# Side-chain requirements of a minibinder for a Flavobacteriales CAP domain-containing protein

The target is a CAP domain-containing protein from Flavobacteriales, possibly one domain of a longer chain: MSVKNLLWTLSVVFSLAITSCSSEDSVSEKTEISLKTYQYTNTELDLMDRINQYRAGKGLPNLQQIEHVSYKAYEHNLFMIENNQVSHQNFENRSNHLRQALPASRVGENIAYNFQSNNGVLNAWLASEGHAKNIEGDFTHFGISISTDSNGKKYYTNIFIKK

The starting binder is a helical minibinder of 91 residues: SEEEERKAQRAFQEFEREAKRRGIVVDPDVLAQVQHAYQKVVEMGVSDEMLEKIMGLFVRFARELQERGIRDPGERAAVMQRLLREFGAEQ

Predicted complex (target, then binder):
Amino acid sequence: MSVKNLLWTLSVVFSLAITSCSSEDSVSEKTEISLKTYQYTNTELDLMDRINQYRAGKGLPNLQQIEHVSYKAYEHNLFMIENNQVSHQNFENRSNHLRQALPASRVGENIAYNFQSNNGVLNAWLASEGHAKNIEGDFTHFGISISTDSNGKKYYTNIFIKK
Amino acid sequence: SEEEERKAQRAFQEFEREAKRRGIVVDPDVLAQVQHAYQKVVEMGVSDEMLEKIMGLFVRFARELQERGIRDPGERAAVMQRLLREFGAEQ
Repeated sequence: MSVKNLLWTLSVVFSLAITSCSSEDSVSEKTEISLKTYQYTNTELDLMDRINQYRAGKGLPNLQQIEHVSYKAYEHNLFMIENNQVSHQNFENRSNHLRQALPASRVGENIAYNFQSNNGVLNAWLASEGHAKNIEGDFTHFGISISTDSNGKKYYTNIFIKK
Repeated sequence: SEEEERKAQRAFQEFEREAKRRGIVVDPDVLAQVQHAYQKVVEMGVSDEMLEKIMGLFVRFARELQERGIRDPGERAAVMQRLLREFGAEQ
């Protein structure tokens, strides 16, 4: 409980130390990452179309769907539902996975909770500078999952990648 | 422990709510650092009073990054190191 130890711990967490992942982690298995499929609902397809319509209106290229990206978004929705929380928790793990599996050089993520319509979600994201920056970002592909909890509340995770 | 993980998650959620209330948009990489920091400080057994002060520190950090447009990891680290010095002096 020393303030000195607390400051040291926080200093380490926020340091620039880069640990190389090229270390000798030659697990007995090769680095084979199985890409998952994803069945889209009409609502998910509609939201992806609205994002691309917005991007086209800005003169930006359309983003292409990757089912595996939507699968990772779905996993995060289930995590949020299970824990009754709305957060980017474990984003570093999702990002690292996508960087290795697809591969991707850049990953962005928008989340939303408890909206009544896709138009509402998109408008809320565009009203936020950070979320809008992702939607307008220099990405090439994306995926969306919309998941409903037992109370009928919707969780939205939209992941963007640059391949 | 599982109880420590839940406490850390609640503290992180409170940070997220406070940042949102203040209109601070936090970069995902910074969110991950803050989340990891909460895991560490809860493991240390810091008081609830100290957790509140730490949230204030993280809000100040996120606000400064946004106000100054700081995106470079090295510059971000330097900002936090300065804020930690100021925080330590306040205790």

The site of interest includes the target's largely hydrophobic N-terminal helix, the short strand from Ala17 to Thr19, a loop from Asn84 to Val86, and a helix bearing Ala124 and Ala127. All structures and binding outcomes described here are computed, and none has been measured.

In each round, a script makes one or more swaps in the best binder so far, called the template. A variant replaces the template only if it is predicted to bind better. Residues belong to the binder unless identified as the target's.

## Helix 2 and its surroundings

Round 1 makes E16D/V46I/F61N, in helix 1, the loop after helix 2, and helix 3. The starting binder cannot be placed reliably on the target, so the old residues have no assignable contacts. According to the prediction, these swaps make the binder about as good at holding the target as before. Its placement remains uncertain, and the starting design stays as the template.

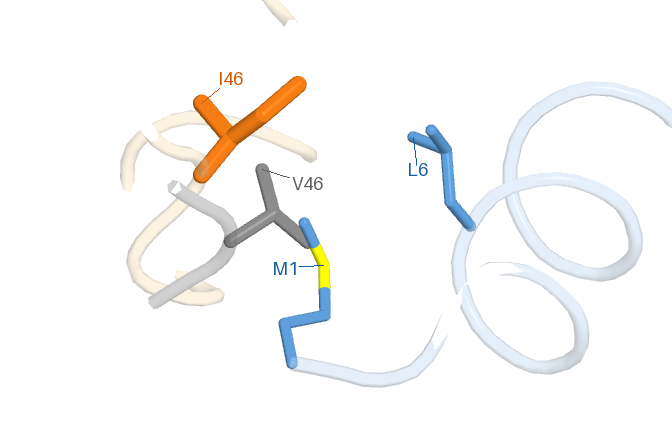
The V46I swap is shown with target Met1 and Leu6, with the old side chain in gray, the new one in orange and target residues in blue. Throughout, dashed lines are the polar contacts of just the one model drawn; the text goes by what most predictions agree on, which may be fewer bonds.

Round 2 makes D29L/Q33I/M55K, exchanging two polar residues of helix 2 for aliphatic ones and a methionine of helix 3 for lysine. Again, the old residues have no defined partners. In this variant, the predicted bond with the target is far stronger, and it becomes the template.

The binder now adopts a definite pose. Leu29 rests against target Leu78 and Glu82, Ile33 meets target Val13 and Phe14, and Lys55 finds no consistent partner. The aliphatic pair probably gives helix 2 a face that is easier to bury than one bearing aspartate and glutamine, although this round cannot divide the credit.

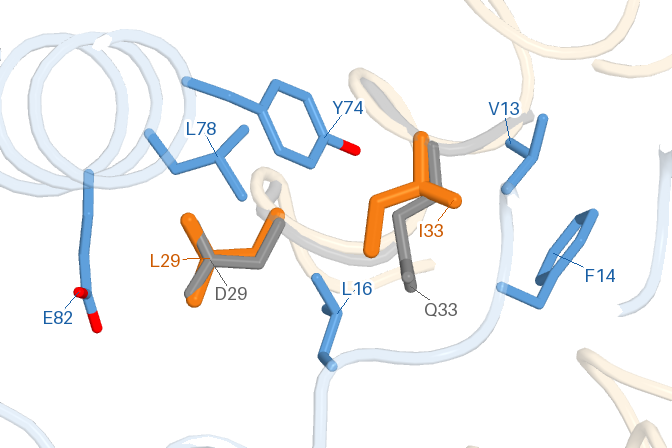
Q33I and D29L are shown with target Val13, Phe14, Leu16, Tyr74, Leu78 and Glu82.

Round 3 makes E4Q/E5Q/L29R/E43K. In helix 1, Glu4 grazes target Asn42, while Glu5 forms a hydrogen bond to target Thr43 and a salt bridge with target Lys154. In helix 2, Leu29 lies on target Leu78 and Glu82, and Glu43 meets target Thr41 and Asn42, hydrogen bonding to the latter's backbone. When binding is modelled, the result is a large loss relative to the template. No reliable pose remains. Removing three acidic groups and adding two basic ones could disturb both the polar contacts and the nonpolar packing.

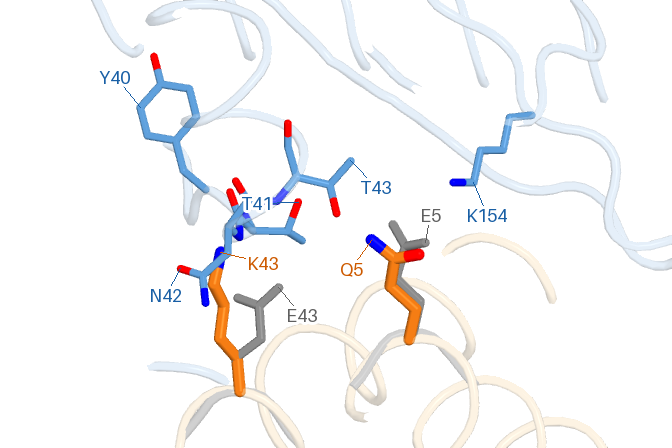
E43K and E5Q are shown with target Tyr40, Thr41, Asn42, Thr43 and Lys154.

Round 4 makes L29D alone, restoring the original aspartate where leucine contacts target Leu78 and Glu82. According to the prediction, this makes the binder far worse at holding the target. The pose is no longer defined, so Ile33 and Lys55 are insufficient without Leu29. A short carboxylate is probably a poor partner for a leucine and may also be repelled by the glutamate.

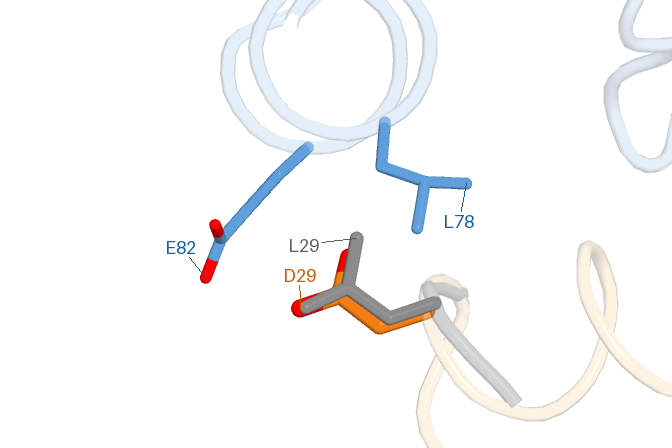
L29D is shown with target Leu78 and Glu82.

## Contacts from helices 4, 2 and 1

Round 5 makes A77P in helix 4, where alanine lightly brushes target Phe14, Ser15 and Leu16. In this variant, the computed bond is much weaker than in the template. Pro77 does settle against target Ser15, but proline lacks the amide hydrogen needed for regular helical bonding, and distortion of helix 4 may outweigh that contact.

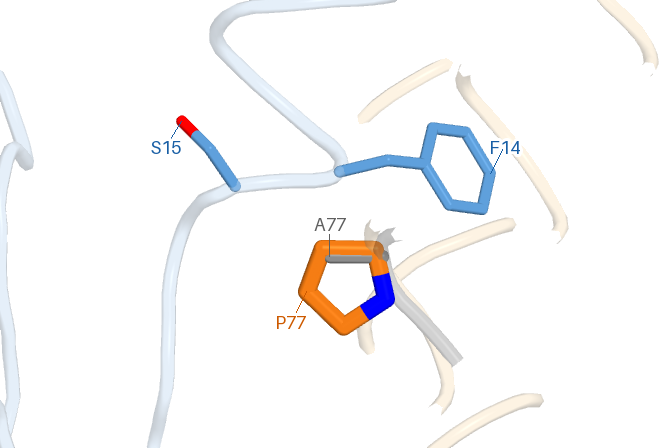
A77P is shown with target Phe14 and Ser15.

Round 6 makes L31R/Q35Y/E43N along helix 2. Leu31 just reaches target Ser150, and Gln35 lies on target Thr148 while hydrogen bonding to the backbone of target Asp149. Glu43 engages target Thr41 and Asn42 as before. Modelled binding shows a large loss against the template. The variant cannot be placed with confidence, perhaps because both side chains that bond to the target's backbone change their reach.

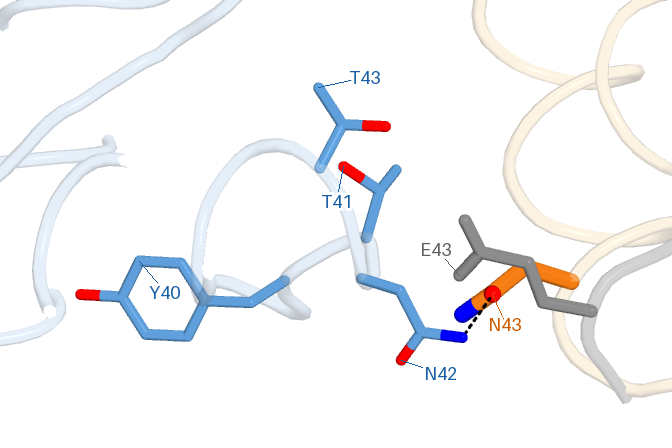
E43N is shown with target Tyr40, Thr41, Asn42 and Thr43.

Round 7 makes P28S/H36Y/V41A, also in helix 2. Pro28 skims target Ile81, and Val41 sits against target Leu6 and Leu10. His36 contacts target Val13 and Tyr38 and hydrogen bonds to the backbone of target Gln39. The prediction is that these swaps leave the binder far less able to hold the target. No settled pose emerges. Alanine may cover the two leucines poorly, and tyrosine may not fit the space of histidine, but neither effect is isolated.

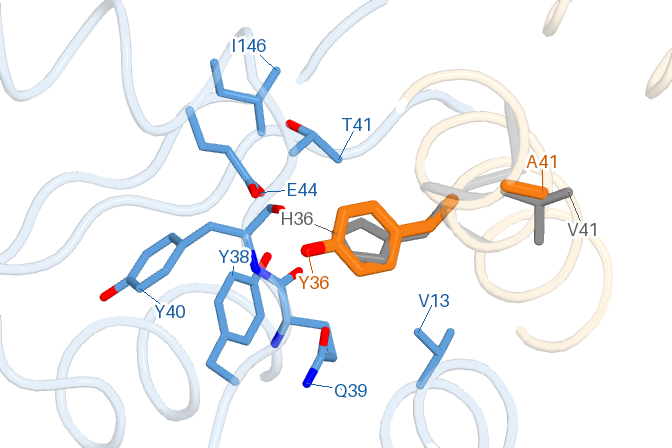
H36Y and V41A are shown with target residues including Val13, Tyr38 and Gln39.

Round 8 makes Q9K at a helix 1 position with no persistent target contact. In this variant, the expected bond is far weaker than in the template. The binder loses its defined placement, a result that the contacts do not explain.

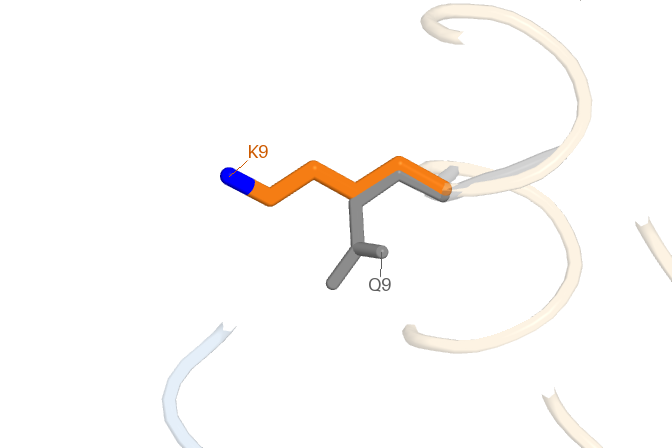
Q9K is shown with no target residue near enough to draw.

Round 9 makes Q9K/Q39R/F61Y/D72N, still on the template from round 2. Gln39 of helix 2 rests on target Thr41 and Phe61 of helix 3 on target Phe14, while Gln9 and the loop residue Asp72 have no regular partners. When binding is computed, the result is a gain over the template, and all four swaps are carried forward.

The pose shifts. Arg39 lies against target Ala127 and hydrogen bonds to its backbone, Tyr61 stays on target Phe14, Asn72 grazes target Asn84, and Lys9 still lacks a steady contact. Leu29 leaves target Leu78 for target Thr19 and Val86, Pro73 gains target Asn84, and Glu5 loses its hydrogen bond and salt bridge. The benefit may come from this reseating as a whole. Q9K, so costly alone, is tolerated in this company.

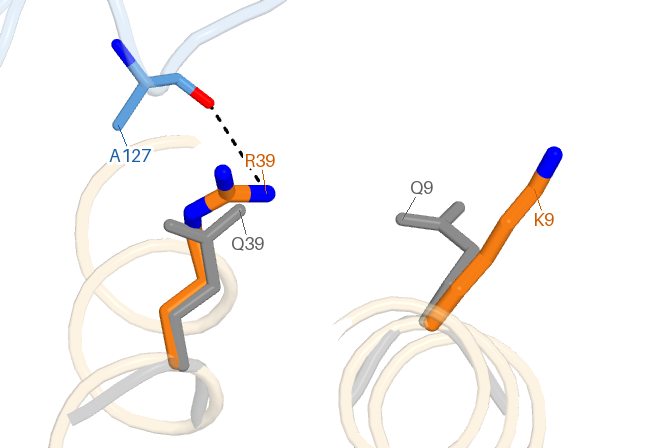
Q39R and Q9K are shown with target Ala127.

## The face opposite the target's N-terminal helix and strand

Round 10 makes H36Q/F87M/Q91N. His36 now contacts target Val13 and Ala124, Phe87 of helix 4 meets target Leu7, and the terminal Gln91 lies on target Val3. According to the prediction, the swaps make the binder much worse at holding the target. Its position becomes uncertain. Exchanging two rings for flexible chains and shortening the last residue could loosen several contacts at once.

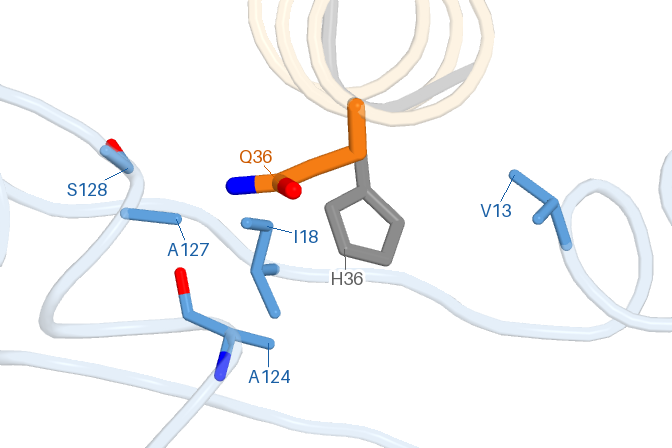
H36Q is shown with target Val13, Ile18, Ala124, Ala127 and Ser128.

Round 11 makes L29W/A32V/A37P/R39D, all in helix 2. Leu29 touches target Thr19 and Val86, Ala32 target Ile18, and Ala37 target Phe14, while Arg39 bonds to the backbone of target Ala127. In this variant, the predicted association is far weaker than in the template. No dependable pose is found. Crowding at positions 29 and 32, a proline within the helix and the charge reversal are all plausible causes.

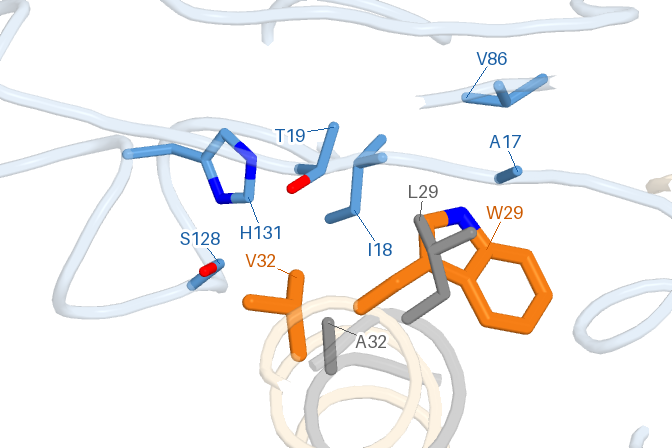
L29W and A32V are shown with target residues including Ala17, Ile18, Thr19 and Val86.

Round 12 makes I33G/H36F/V41F/R71Q. Ile33 nestles among target Val13, Phe14, Leu16 and Ala17. His36 meets target Val13 and Ala124, Val41 meets target Leu6 and Leu10, and the loop residue Arg71 brushes target Gln85. Modelling of binding returns a large loss relative to the template, with no clear placement. Glycine removes a well-surrounded side chain and tends to destabilize helices, while the phenylalanines may be too bulky even for a nonpolar surface.

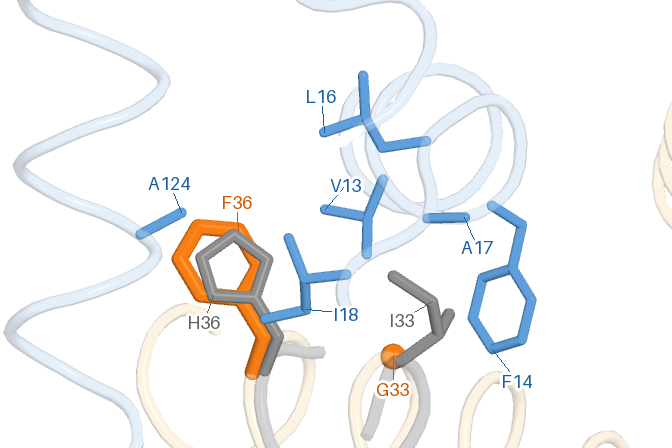
I33G and H36F are shown with target Val13, Phe14, Leu16, Ala17, Ile18 and Ala124.

Round 13 makes L29D/I33D/H36F/M50E. Leu29, Ile33 and His36 have the partners just described, and Met50 of helix 3 lies against target Leu6. The swaps are predicted to make the binder far worse at holding the target. The complex has no well-defined arrangement, probably because three hydrophobic contact residues become carboxylates, which are costly to remove from water.

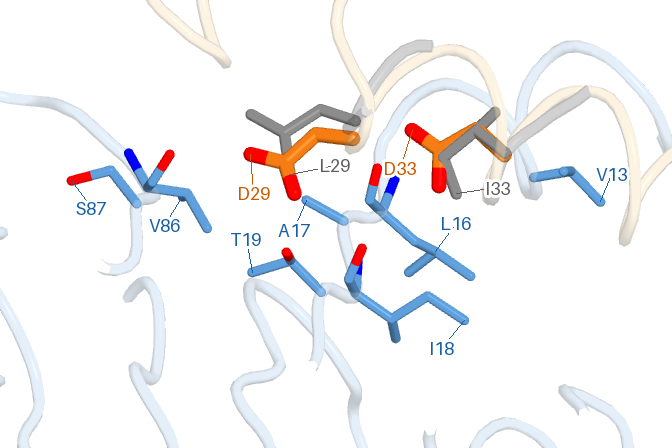
I33D and L29D are shown with target residues including Val13, Leu16, Ala17, Thr19 and Val86.

## Position 39 and the surfaces of helices 3 and 4

Round 14 makes R39D alone, replacing the arginine that lies on target Ala127 and bonds to its backbone. In this variant, the modelled bond with the target is much weaker than in the template. Asp39 makes only glancing contact with target Ala127. Its side chain cannot donate a hydrogen bond, and its negative charge and low helix propensity may suit this position poorly.

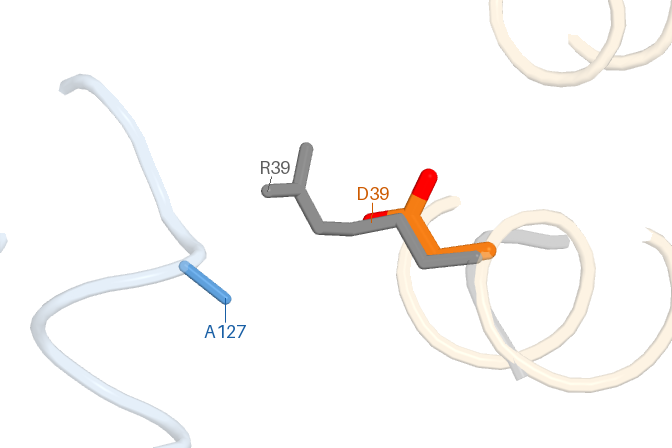
R39D is shown with target Ala127.

Round 15 makes M80I in helix 4, where methionine rests on target Phe14. Computed binding shows a loss relative to the template. Ile80 still reaches target Phe14, but Pro73 loses contact with target Val86. The stiffer, β-branched side chain may alter how helix 4 sits, despite being similarly nonpolar.

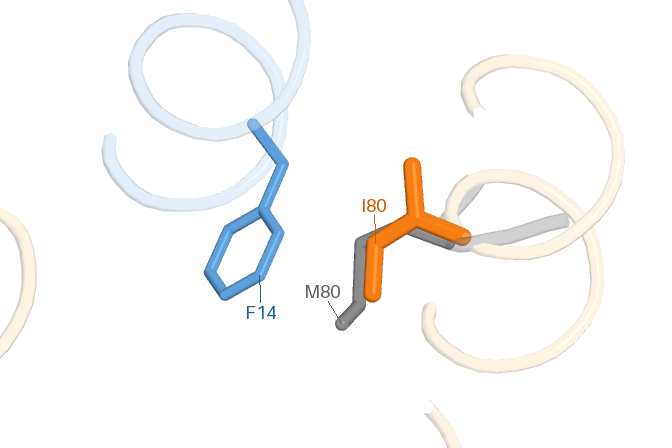
M80I is shown with target Phe14.

Round 16 makes G56P in helix 3, where glycine has no sustained contact with the target. According to the prediction, this makes the binder better at holding the target, and the variant becomes the template. Pro56 has no regular partner either. Elsewhere, Lys40 gains contact with target Val13, while Met44 and Ile54 lose their packing against target Leu6. Proline may adjust the helices by restricting the backbone, but the contacts alone do not account for the gain.

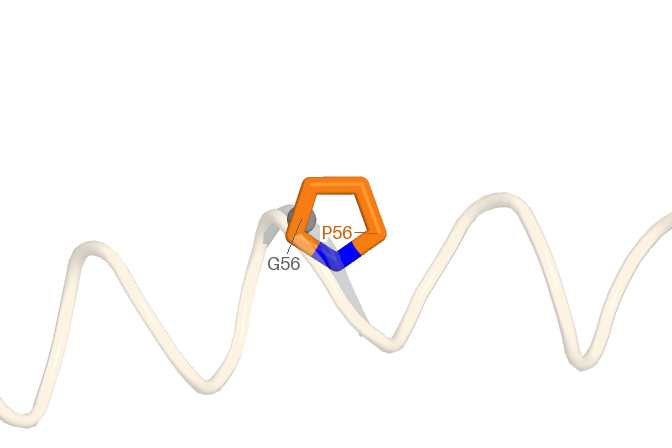
G56P is shown with no target residue near enough to draw.

Round 17 makes R39I. In the present template, Arg39 lies against target Ala127 without its earlier hydrogen bond. In the variant, the predicted bond with the target is stronger, and the swap is carried forward. Ile39 only grazes target Ala127, so added packing does not explain the result. Neither a positive charge nor a hydrogen bond donor appears necessary here, which suggests that the loss in round 14 owes more to introducing aspartate than to removing arginine, although the templates differ.

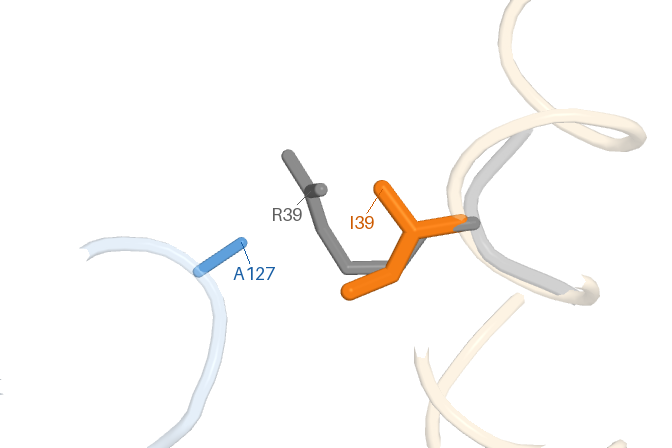
R39I is shown with target Ala127.

Round 18 makes I54L in helix 3, where isoleucine lightly contacts target Leu6 and Leu10. When binding is modelled, the result is a large loss relative to the template. The binder can no longer be placed reliably. Such slight contacts do not explain so large an effect, though moving the side-chain branch might disturb packing within the binder.

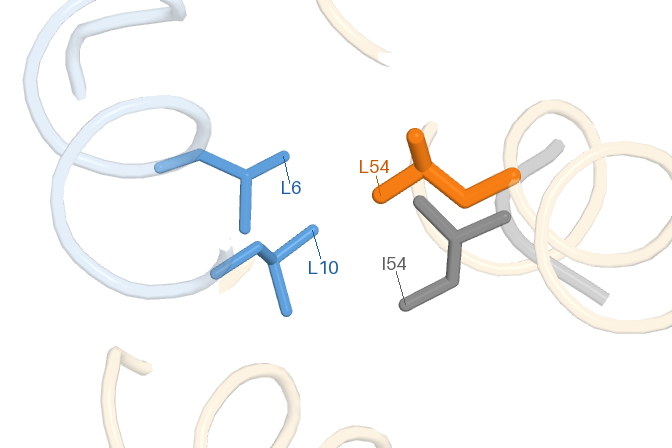
I54L is shown with target Leu6 and Leu10.

## The interface as a whole

The best design is that of round 17, which is predicted to bind far better than the start and has a confidently modelled interface. It carries Q9K/D29L/Q33I/Q39I/M55K/G56P/F61Y/D72N.

Its sequence is: SEEEERKAKRAFQEFEREAKRRGIVVDPLVLAIVQHAYIKVVEMGVSDEMLEKIKPLFVRYARELQERGIRNPGERAAVMQRLLREFGAEQ

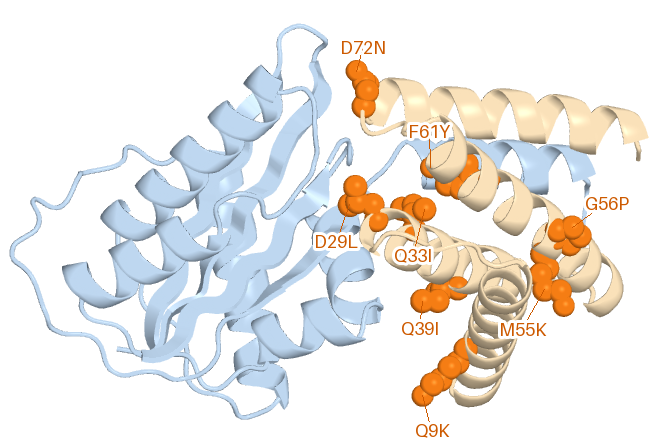
The whole final complex is shown with the target in pale blue, the binder in pale orange and the side chains that differ from the start as orange spheres.

The predictions favor a broad nonpolar face against the target's N-terminal helix. Target Phe14 is surrounded by the binder's Ile33, Val34, Ala37, Phe58, Tyr61 and Met80. Target Leu6, Leu7 and Leu10 are covered collectively by the binder's Val41, Met50, Phe58, Leu84 and Phe87. Beyond that helix, Leu29 meets target Thr19 and Val86, Pro73 lies on target Asn84, Val86 and Tyr113, and Arg71 hydrogen bonds to target Gln85.

Single swaps give the firmest guidance. They favor leucine over aspartate at binder position 29, isoleucine over arginine and arginine over aspartate at 39, isoleucine over leucine at 54, and methionine over isoleucine at 80. Aliphatic side chains at 33 and 41 and histidine at 36 also seem worth keeping, though they are varied only in combination.

The predictions argue against acidic residues on the contact face of helix 2, and against treating hydrophobic residues of similar size as interchangeable. Proline has to be judged by position, being favored at 56, away from the target, and disfavored at 77, where helix 4 meets it.